# A minibinder at the tryptophan loop of a replication initiator domain

A tryptophan sat in a loop at the heart of this binding site, offering a broad aromatic ring amid charged and polar neighbors. It belonged to the target, a replication initiator A N-terminal domain-containing protein from Eubacteriales, possibly represented here by a single domain. The binder was a 91-residue minibinder. Nothing was measured in the laboratory: every structure and effect described here came from structure prediction.

Target sequence: MKENISFEFIKSDKTEPNIYYRIPKILFESSVFEDLSTDAKYLYSFMLDRVSLSSKNKWIDPDGRVYIIYTVKQVCEILKCGKDKASKLLAELDSENGIGLIERVRRGLCKPDKIYVKDIVVRKDHVDKKESAASENATSGDRFNRLQEGEKQRS

Starting binder sequence: QSFNRKDLDFWEENDDGTAYAEADYEQGVARLQYEPGSSGKLIQVGLDVNSQEDIEAFIAEVRAKVEANADQVTESFLAFLERFFDALLNQ

Co-folded model of the target and the binder:
Amino acid sequence: MKENISFEFIKSDKTEPNIYYRIPKILFESSVFEDLSTDAKYLYSFMLDRVSLSSKNKWIDPDGRVYIIYTVKQVCEILKCGKDKASKLLAELDSENGIGLIERVRRGLCKPDKIYVKDIVVRKDHVDKKESAASENATSGDRFNRLQEGEKQRS
Amino acid sequence: QSFNRKDLDFWEENDDGTAYAEADYEQGVARLQYEPGSSGKLIQVGLDVNSQEDIEAFIAEVRAKVEANADQVTESFLAFLERFFDALLNQ
């Protein structure tokens, strides 16, 4: 309950668990995401963390897609920003107004949107000479193994 | 496919937008989410509900998580939750 926080040097014998959000390195390494703001990259990463919990809790539509409920108010809280900025960040990410890392589906008047968070899938173009067709049923996906930094974080 | 009357009755946020609840009896799932603010911990539950016993198990799971996080829940959330539970039990 109460926290006593200190900052200590990381020692080579450290074996303690880490609690962290996983931020896909590709967001900072690929020019595809060059115009995506830093705050939007964080927001996408926070949403990915929520997807893991939602999947365990059966927040899954009939097509097997995991969705989350994530409102403008929730963006304001986690990023410590105003509503205008939160709305702009969501717009940067969505398929209608931005890059398409999320899709927002209206559920009806006065109801929160369903948000589908999309995975970033990288194809190996120069390995195309290997002629292997990558799996075309993409939904069983590519778990982005280039991020093999340990799993994810906390539930 | 359109939802039945129960889906419409349980597709709600509470007044301040911190909680959302849904019951989909056609799919057989009940869901609750409560996010009380930047310093609070998320409570999220989703379980199959295909019988009265499943509904009671869902309610028990939600109550357990709420009790474990009692310092962050508000009276407004508790009132919303009891209304949701009453609707589930009085089907």
């Amino acid at each position: 309950m109460k926290e006593n926080i200190s900052f200590e040097f990381i020692k080579s014998d450290k074996t303690e668990p880490n609690i962290y959000y996983r931020i896909p390195k590709i967001l900072f390494e690929s020019s595809v995401f060059e115009d995506l703001s830093t705050d939007a990259k964080y927001l996408y990463s926070f949403m990915l963390d929520r997807v893991s919990l939602s999947s365990k809790n059966k927040w899954i539509d009939p097509d097997g897609r995991v969705y989350i409920i994530y409102t403008v108010k929730q963006v304001c809280e986690i990023l410590k920003c105003g509503k205008d900025k939160a709305s702009k960040l969501l717009a940067e990410l969505d398929s209608e107004n931005g890059i398409g890392l999320i899709e927002r589906v209206r559920r009806g008047l006065c109801k929160p949107d369903k948000i589908y968070v999309k995975d970033i899938v990288v194809r190996k173009d120069h390995v195309d000479k290997k002629e292997s067709a990558a799996s075309e049923n993409a939904t069983s996906g590519d778990r982005f193994n280039r991020l093999q930094e340990g799993e994810k974080q906390r539930s | 496919q359109s939802f039945n009357r129960k889906d419409l009755d349980f597709w709600e946020e509470n007044d301040d937008g911190t909680a959302y609840a849904e019951a989909d009896y056609e799919q057989g799932v009940a869901r609750l989410q409560y996010e009380p603010g930047s310093s609070g911990k998320l409570i999220q539950v989703g379980l199959d509900v295909n019988s009265q016993e499943d509904i009671e198990a869902f309610i028990a799971e939600v109550r357990a998580k709420v009790e474990a996080n009692a310092d962050q829940v508000t009276e407004s959330f508790l009132a919303f939750l009891e209304r949701f539970f009453d609707a589930l039990l009085n089907q």

In the starting model, the binder's Y20, R31, Q33 and Q44 packed around that tryptophan, target W59. Binder E35 and D48 formed salt bridges with target R50 and K58, respectively, while binder W11 rested against target R107 and K111. Each mutant carried a single binder mutation and was compared with the parent, meaning the best design up to that point.

## The margins of the site

Q27->E, in a binder loop, was computed to be strongly unfavorable. The glutamine had rested against target P62, and the mutant could not be placed on the target with confidence. Glutamate has nearly the same shape as glutamine, but it carries a negative charge and cannot donate a hydrogen bond. Bringing that charge near target D61 may have been the difficulty.

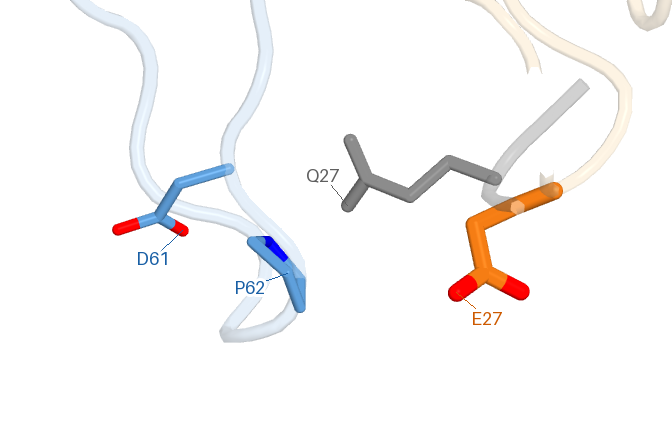
Q27->E near target D61 and P62, with the mutant overlaid on the parent's pose; close-ups show the old side chain in gray, the new one in orange and target residues in blue. Here and below, any dashes link polar atoms that lie close in one sampled model; the text counts only contacts that most of the models share.

With E13->V, on the binder's first strand, the modelled interface deteriorated sharply, and no reliable binding mode emerged. The glutamate had only grazed target T71 and P112. Valine is shorter, branched and nonpolar, but the loss of such marginal contacts did not account for so large an effect.

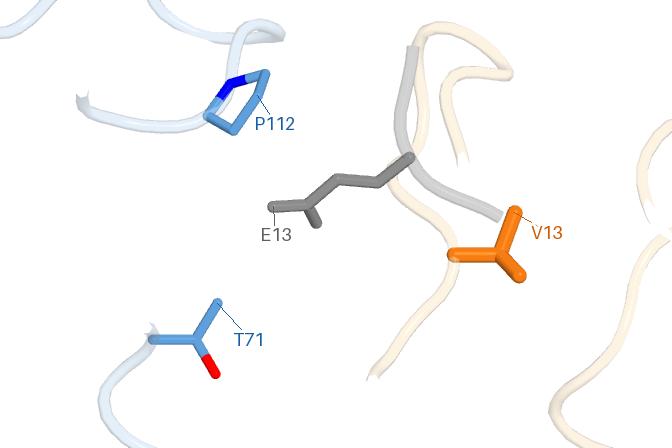
E13->V beside target T71 and P112.

D48->Y, on the fourth strand, was expected to reduce affinity greatly. The aspartate had formed a salt bridge with target K58, whereas the tyrosine mutant had no dependable pose. A bulky neutral ring cannot replace a carboxylate opposite a lysine, so lost charge pairing, crowding or both were plausible causes. The starting design remained the parent.

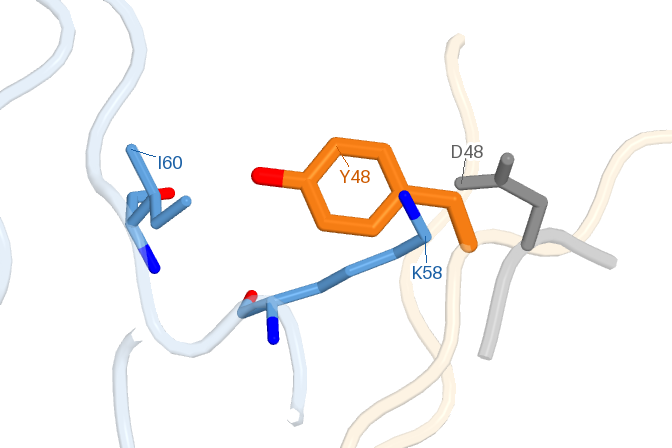
D48->Y with target K58 and I60, the mutant superimposed on the parent's pose.

## Opposite the target's K73, Q74 and E77

For G37->A, in a binder loop, the predicted effect was strongly positive. The glycine had brushed target E77, and the alanine made similarly light contact with K73 and E77. The larger changes lay elsewhere. Binder D9 gained salt bridges to target R107 and K111, and binder E13 gained a hydrogen bond to target T71. Meanwhile binder W11 stopped packing on R107 and K111, and binder D16 lost its backbone hydrogen bond to K73.

Alanine permits fewer backbone conformations than glycine, so it may have steadied the loop and shifted how the binder sat. This mutant became the parent.

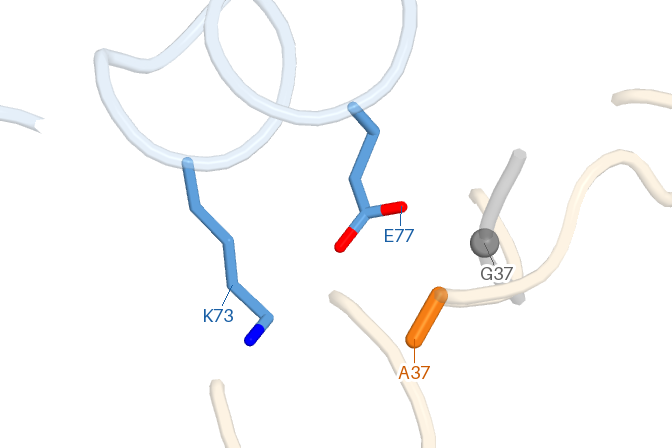
G37->A next to target K73 and E77.

Predicted affinity was far lower after E35->D, on the third strand. The glutamate had paired with target R50 while packing against and hydrogen bonding to target Q74. With aspartate, the binder's placement became uncertain. The charge was preserved and the side chain was just one methylene shorter, which suggested that the carboxylate needed glutamate's reach to engage both partners.

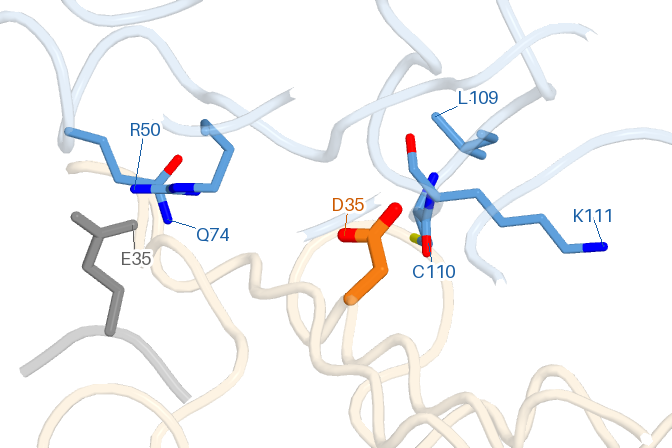
E35->D amid target R50, Q74, L109, C110 and K111, with the mutant laid over the parent's pose.

## The sheet facing W59 and its surroundings

L32->K, also on the third strand, had a large negative predicted effect. The leucine had made only glancing contact with target W59, yet the lysine mutant yielded no trustworthy complex. Side chains alternate between the faces of a strand, and binder R31 and Q33 both pointed at the target. L32 therefore probably faced the binder's own core, where a charge could have disturbed the fold.

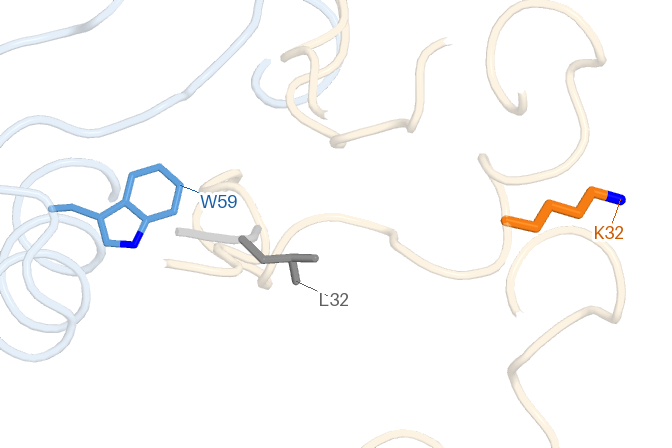
L32->K and target W59, shown with the mutant fitted onto the parent's pose.

The modelled interface deteriorated severely with Q44->L, on the fourth strand. The glutamine had packed against target L53, N57 and W59 and hydrogen bonded to S54 and N57. No convincing pose was found with leucine. Although it might have suited the nonpolar neighbors, leucine cannot form side-chain hydrogen bonds, and this partly polar patch appeared to need a group that could.

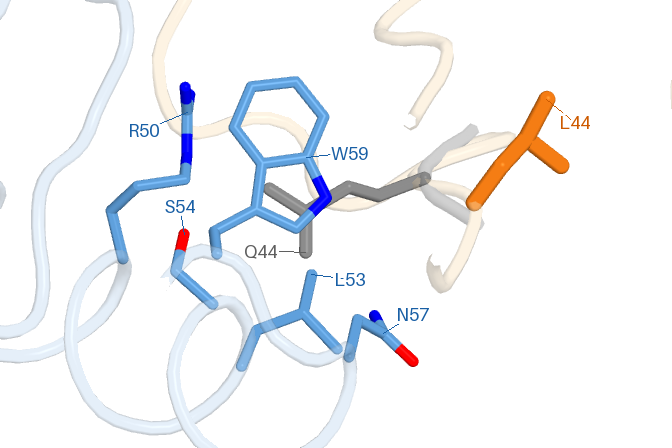
Q44->L among target R50, L53, S54, N57 and W59, the mutant overlaid on the parent's pose.

D71->S, in the binder's first helix, left predicted affinity essentially unchanged. Neither aspartate nor serine kept a lasting contact with the target, consistent with a position outside the interface where the charge mattered little. The mutation was not retained.

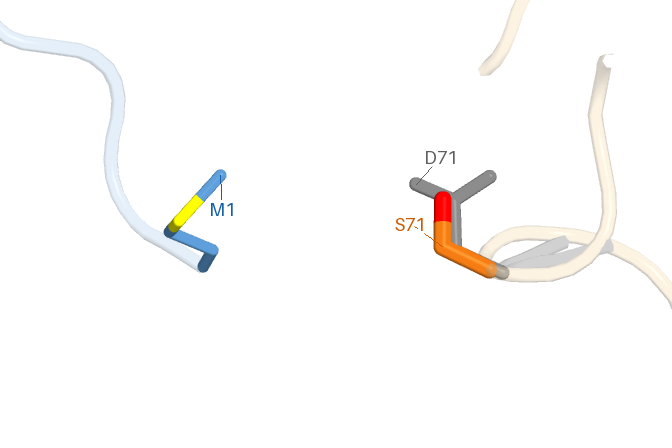
D71->S in the binder, with target M1.

E13->P was computed to be about neutral. In this parent, the first-strand glutamate hydrogen bonded to target T71 and packed on K73. Proline made no persistent target contact, but the neighboring binder N14 gained a backbone hydrogen bond to K73, which may have compensated. The glutamate's contacts thus seemed dispensable, leaving the earlier valine result unexplained. The parent kept E13.

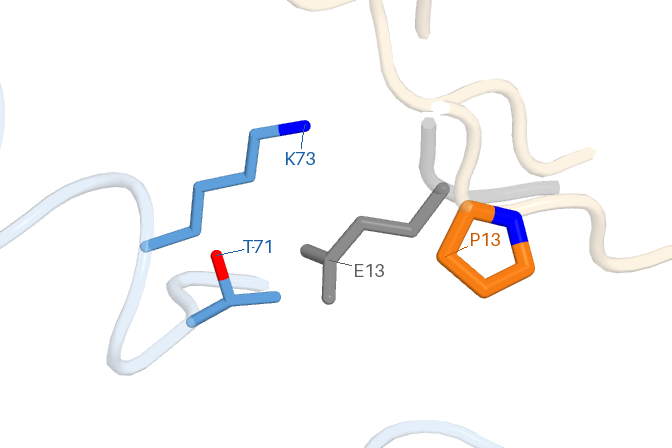
E13->P alongside target T71 and K73.

G46->M, on the fourth strand, was expected to reduce affinity drastically. The glycine had lain in light contact with target N57, K58 and W59, and the methionine mutant lacked a well-defined pose. Having no side chain, glycine lets two backbones approach closely; in the starting model, G46 had even formed a backbone-to-backbone hydrogen bond with N57. There was probably no room for methionine.

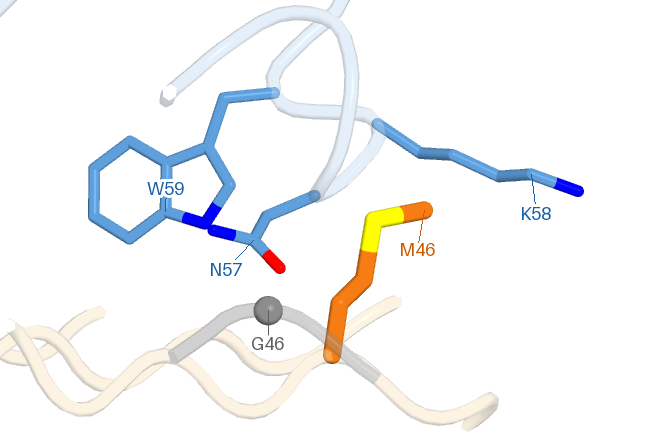
G46->M against target N57, K58 and W59.

## The K58–I60 backbone and the K73 flank

Predicted affinity was lower with R31->K, on the third strand. The arginine had hydrogen bonded to the backbone of target K58 and I60 and to Y67, while packing on W59 and Y67. Lysine kept the bonds to K58 and Y67 and packed on K58 and W59, but it lost the I60 bond and the packing on Y67.

Elsewhere, binder E22 exchanged a hydrogen bond with target Y67 for a salt bridge with R107, which binder D9 released. Binder Q27 lost its bond to the I60 backbone, while W11 and Q44 gained packing on target K111 and S54, respectively. Arginine's flat guanidinium group can donate hydrogen bonds in several directions, and lysine's compact amine apparently reproduced only part of that network.

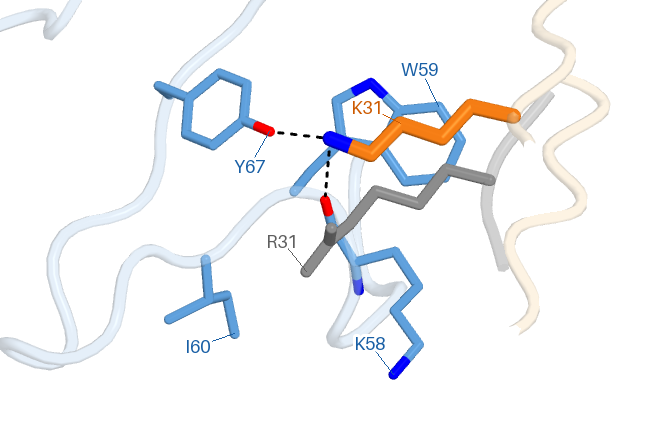
R31->K with target K58, W59, I60 and Y67.

The predicted effect of E13->R, on the first strand, was strongly negative. The glutamate's contacts with target T71 and K73 disappeared, and arginine formed no stable replacements. Binder D9 also lost its salt bridges to target R107 and K111, and binder W11 moved off P112 and onto K111. New hydrogen bonds, from the backbone of binder D16 to K73 and from binder Q44 to the S54 backbone, did not make up the difference.

Since proline had been tolerated, losing the glutamate was not a sufficient explanation. A positive charge facing this lysine- and arginine-rich flank may have pushed the strand out of position.

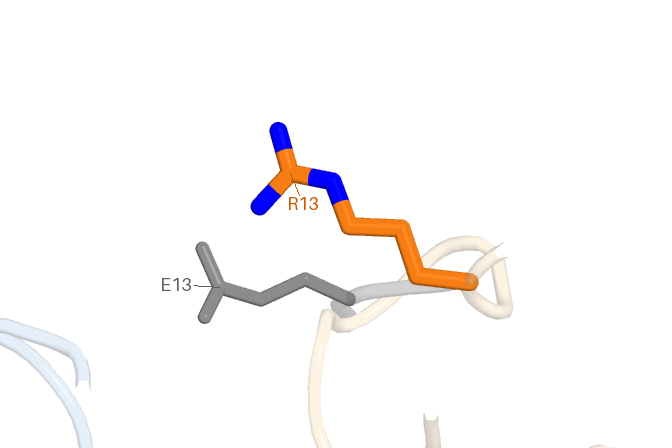
E13->R with the parent laid onto the mutant's pose; no target residue was near enough to be drawn.

R31->A was computed to be highly unfavorable, and the binder no longer settled into a credible pose. A methyl group could neither reach the backbone of target K58 and I60 nor cover W59 and Y67. The mutation presumably removed the arginine's polar and packing contributions together.

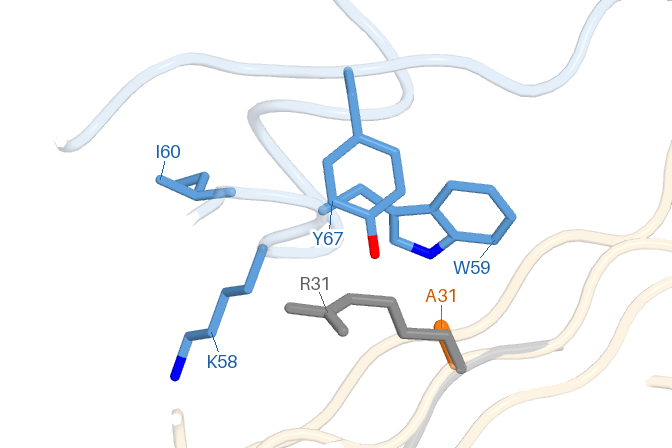
R31->A opposite target K58, W59, I60 and Y67.

After R31->V, the modelled interface deteriorated heavily, again with the binding mode unresolved. Valine generally suits a strand and offers more nonpolar surface than alanine, but it could supply none of the arginine's hydrogen bonds to target K58, I60 and Y67. Length and donor groups seemed to count for more than strand preference.

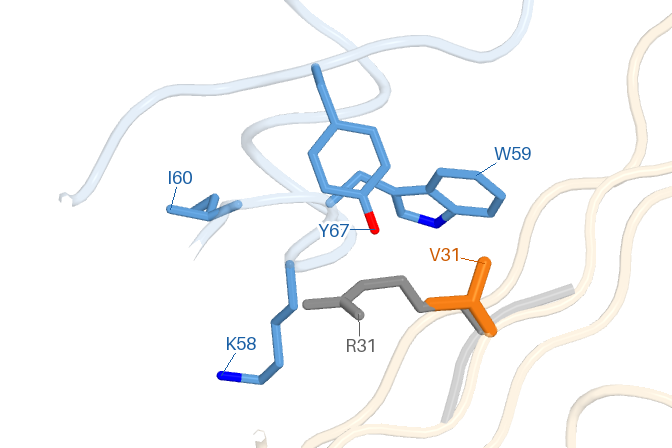
R31->V near target K58, W59, I60 and Y67, the mutant superimposed on the parent's pose.

D15->Q, in a binder loop, had no appreciable predicted effect. Both side chains merely skimmed target K73. An acid near a lysine can look like a useful charge pair, but this aspartate had formed no salt bridge and apparently contributed little. The G37->A design stayed the parent.

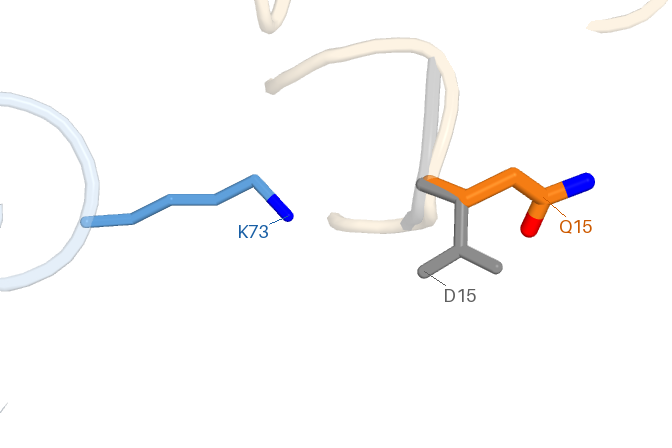
D15->Q beside target K73.

## Around target W59 and binder W11

Q44->N, on the fourth strand, was expected to enhance affinity. Asparagine preserved the packing on target L53, N57 and W59, but hydrogen bonded to W59 in place of S54 and N57. Farther away, binder W11 gained packing on target K111, E13 packed on T71, and the backbone of binder N14 bonded to K73. The salt bridge from binder D9 to target R107, the hydrogen bond from E22 to Y67 and the packing of E35 on Q74 were lost.

Leucine and asparagine are similar in size and shape, so their opposite outcomes pointed to the value of the polar amide. Its shorter tether may have fitted better beside the tryptophan, although the distant changes could also have contributed. The mutation was carried forward into a new parent.

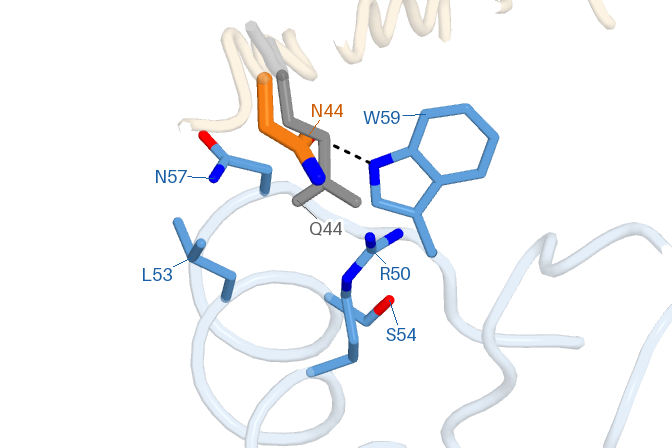
Q44->N surrounded by target R50, L53, S54, N57 and W59.

W11->F, on the first strand, gave a much lower predicted affinity. The binder's tryptophan had spread across target T71, C110, K111 and P112, whereas the phenylalanine mutant could not be positioned reliably. Aromatic character alone was not enough, perhaps because the smaller ring could not span this patch.

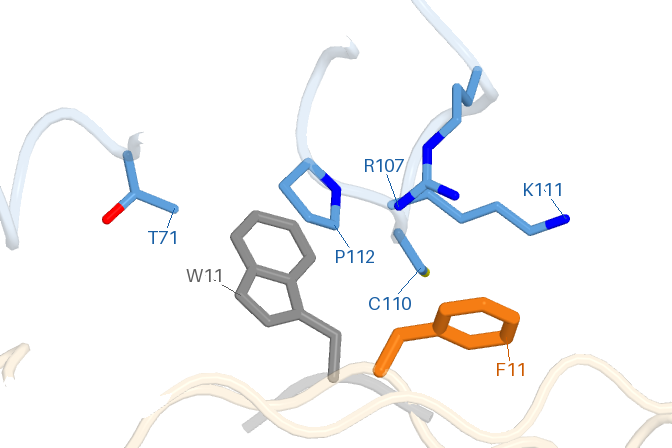
W11->F facing target T71, R107, C110, K111 and P112.

For R31->Y, on the third strand, the predicted effect was strongly negative, with no secure pose. The arginine had packed on target K58 and W59 and hydrogen bonded to Y67 and the backbone of K58 and I60. Tyrosine is large and has a hydroxyl, but its rigid, uncharged ring probably could not reach the same partners. This agreed with the partial loss seen with lysine and the heavier losses with alanine and valine.

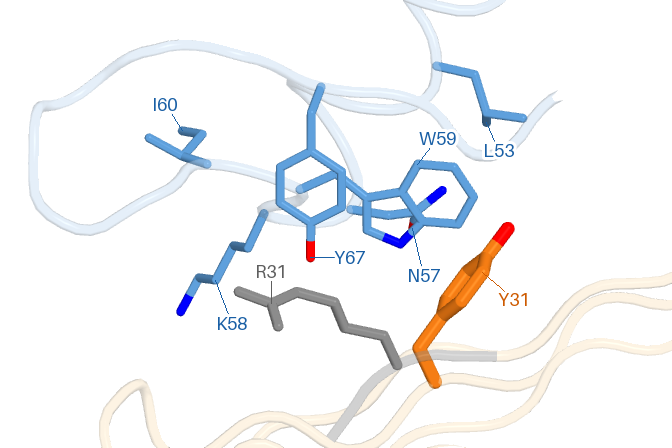
R31->Y overlaid on the parent's pose, with target L53, N57, K58, W59, I60 and Y67.

## The interface as a whole

The best design combined G37->A and Q44->N. Its interface was modelled with confidence, and its predicted affinity was far higher than that of the starting design.

Final binder sequence: QSFNRKDLDFWEENDDGTAYAEADYEQGVARLQYEPASSGKLINVGLDVNSQEDIEAFIAEVRAKVEANADQVTESFLAFLERFFDALLNQ

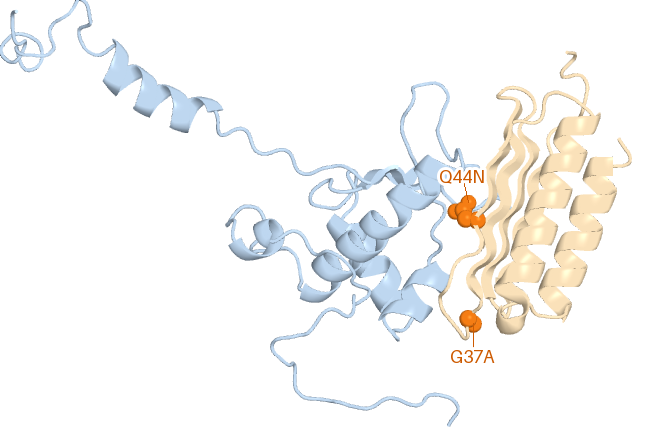
The final complex, with the target in pale blue, the binder in pale orange and the side chains that differ from the start as orange spheres.

Around target W59, the predictions favored a binder that combined packing with well-placed hydrogen bonds. That meant arginine at binder position 31 to reach the loop backbone and Y67, a short amide at 44, and glycine at 46, probably to allow close approach. Binder Y20 and Q33 also packed on W59, although neither was varied.

On the flanks, the predictions favored glutamate at binder position 35 for target R50 and Q74, aspartate at 48 for K58, and tryptophan at 11 for T71 and C110–P112. Neutral glutamine was preferred at 27 and leucine at 32, and alanine outperformed glycine at 37. Binder D9 and E22 paired with target K111 and R107 in the final model, but were not tested directly. Positions 15 and 71 tolerated the polar replacements tried, and 13 tolerated proline.

The changes to avoid, by these predictions, were shortening the acid at 35, shrinking the ring at 11, adding bulk at 46, and replacing the polar groups at 31, 44 or 48 with nonpolar or aromatic side chains. A negative charge at 27, a positive charge at 13 or 32, and valine at 13 were also disfavored. Even lysine for arginine at 31 carried a predicted cost, suggesting that this site responded to the reach and shape of a side chain as well as its charge.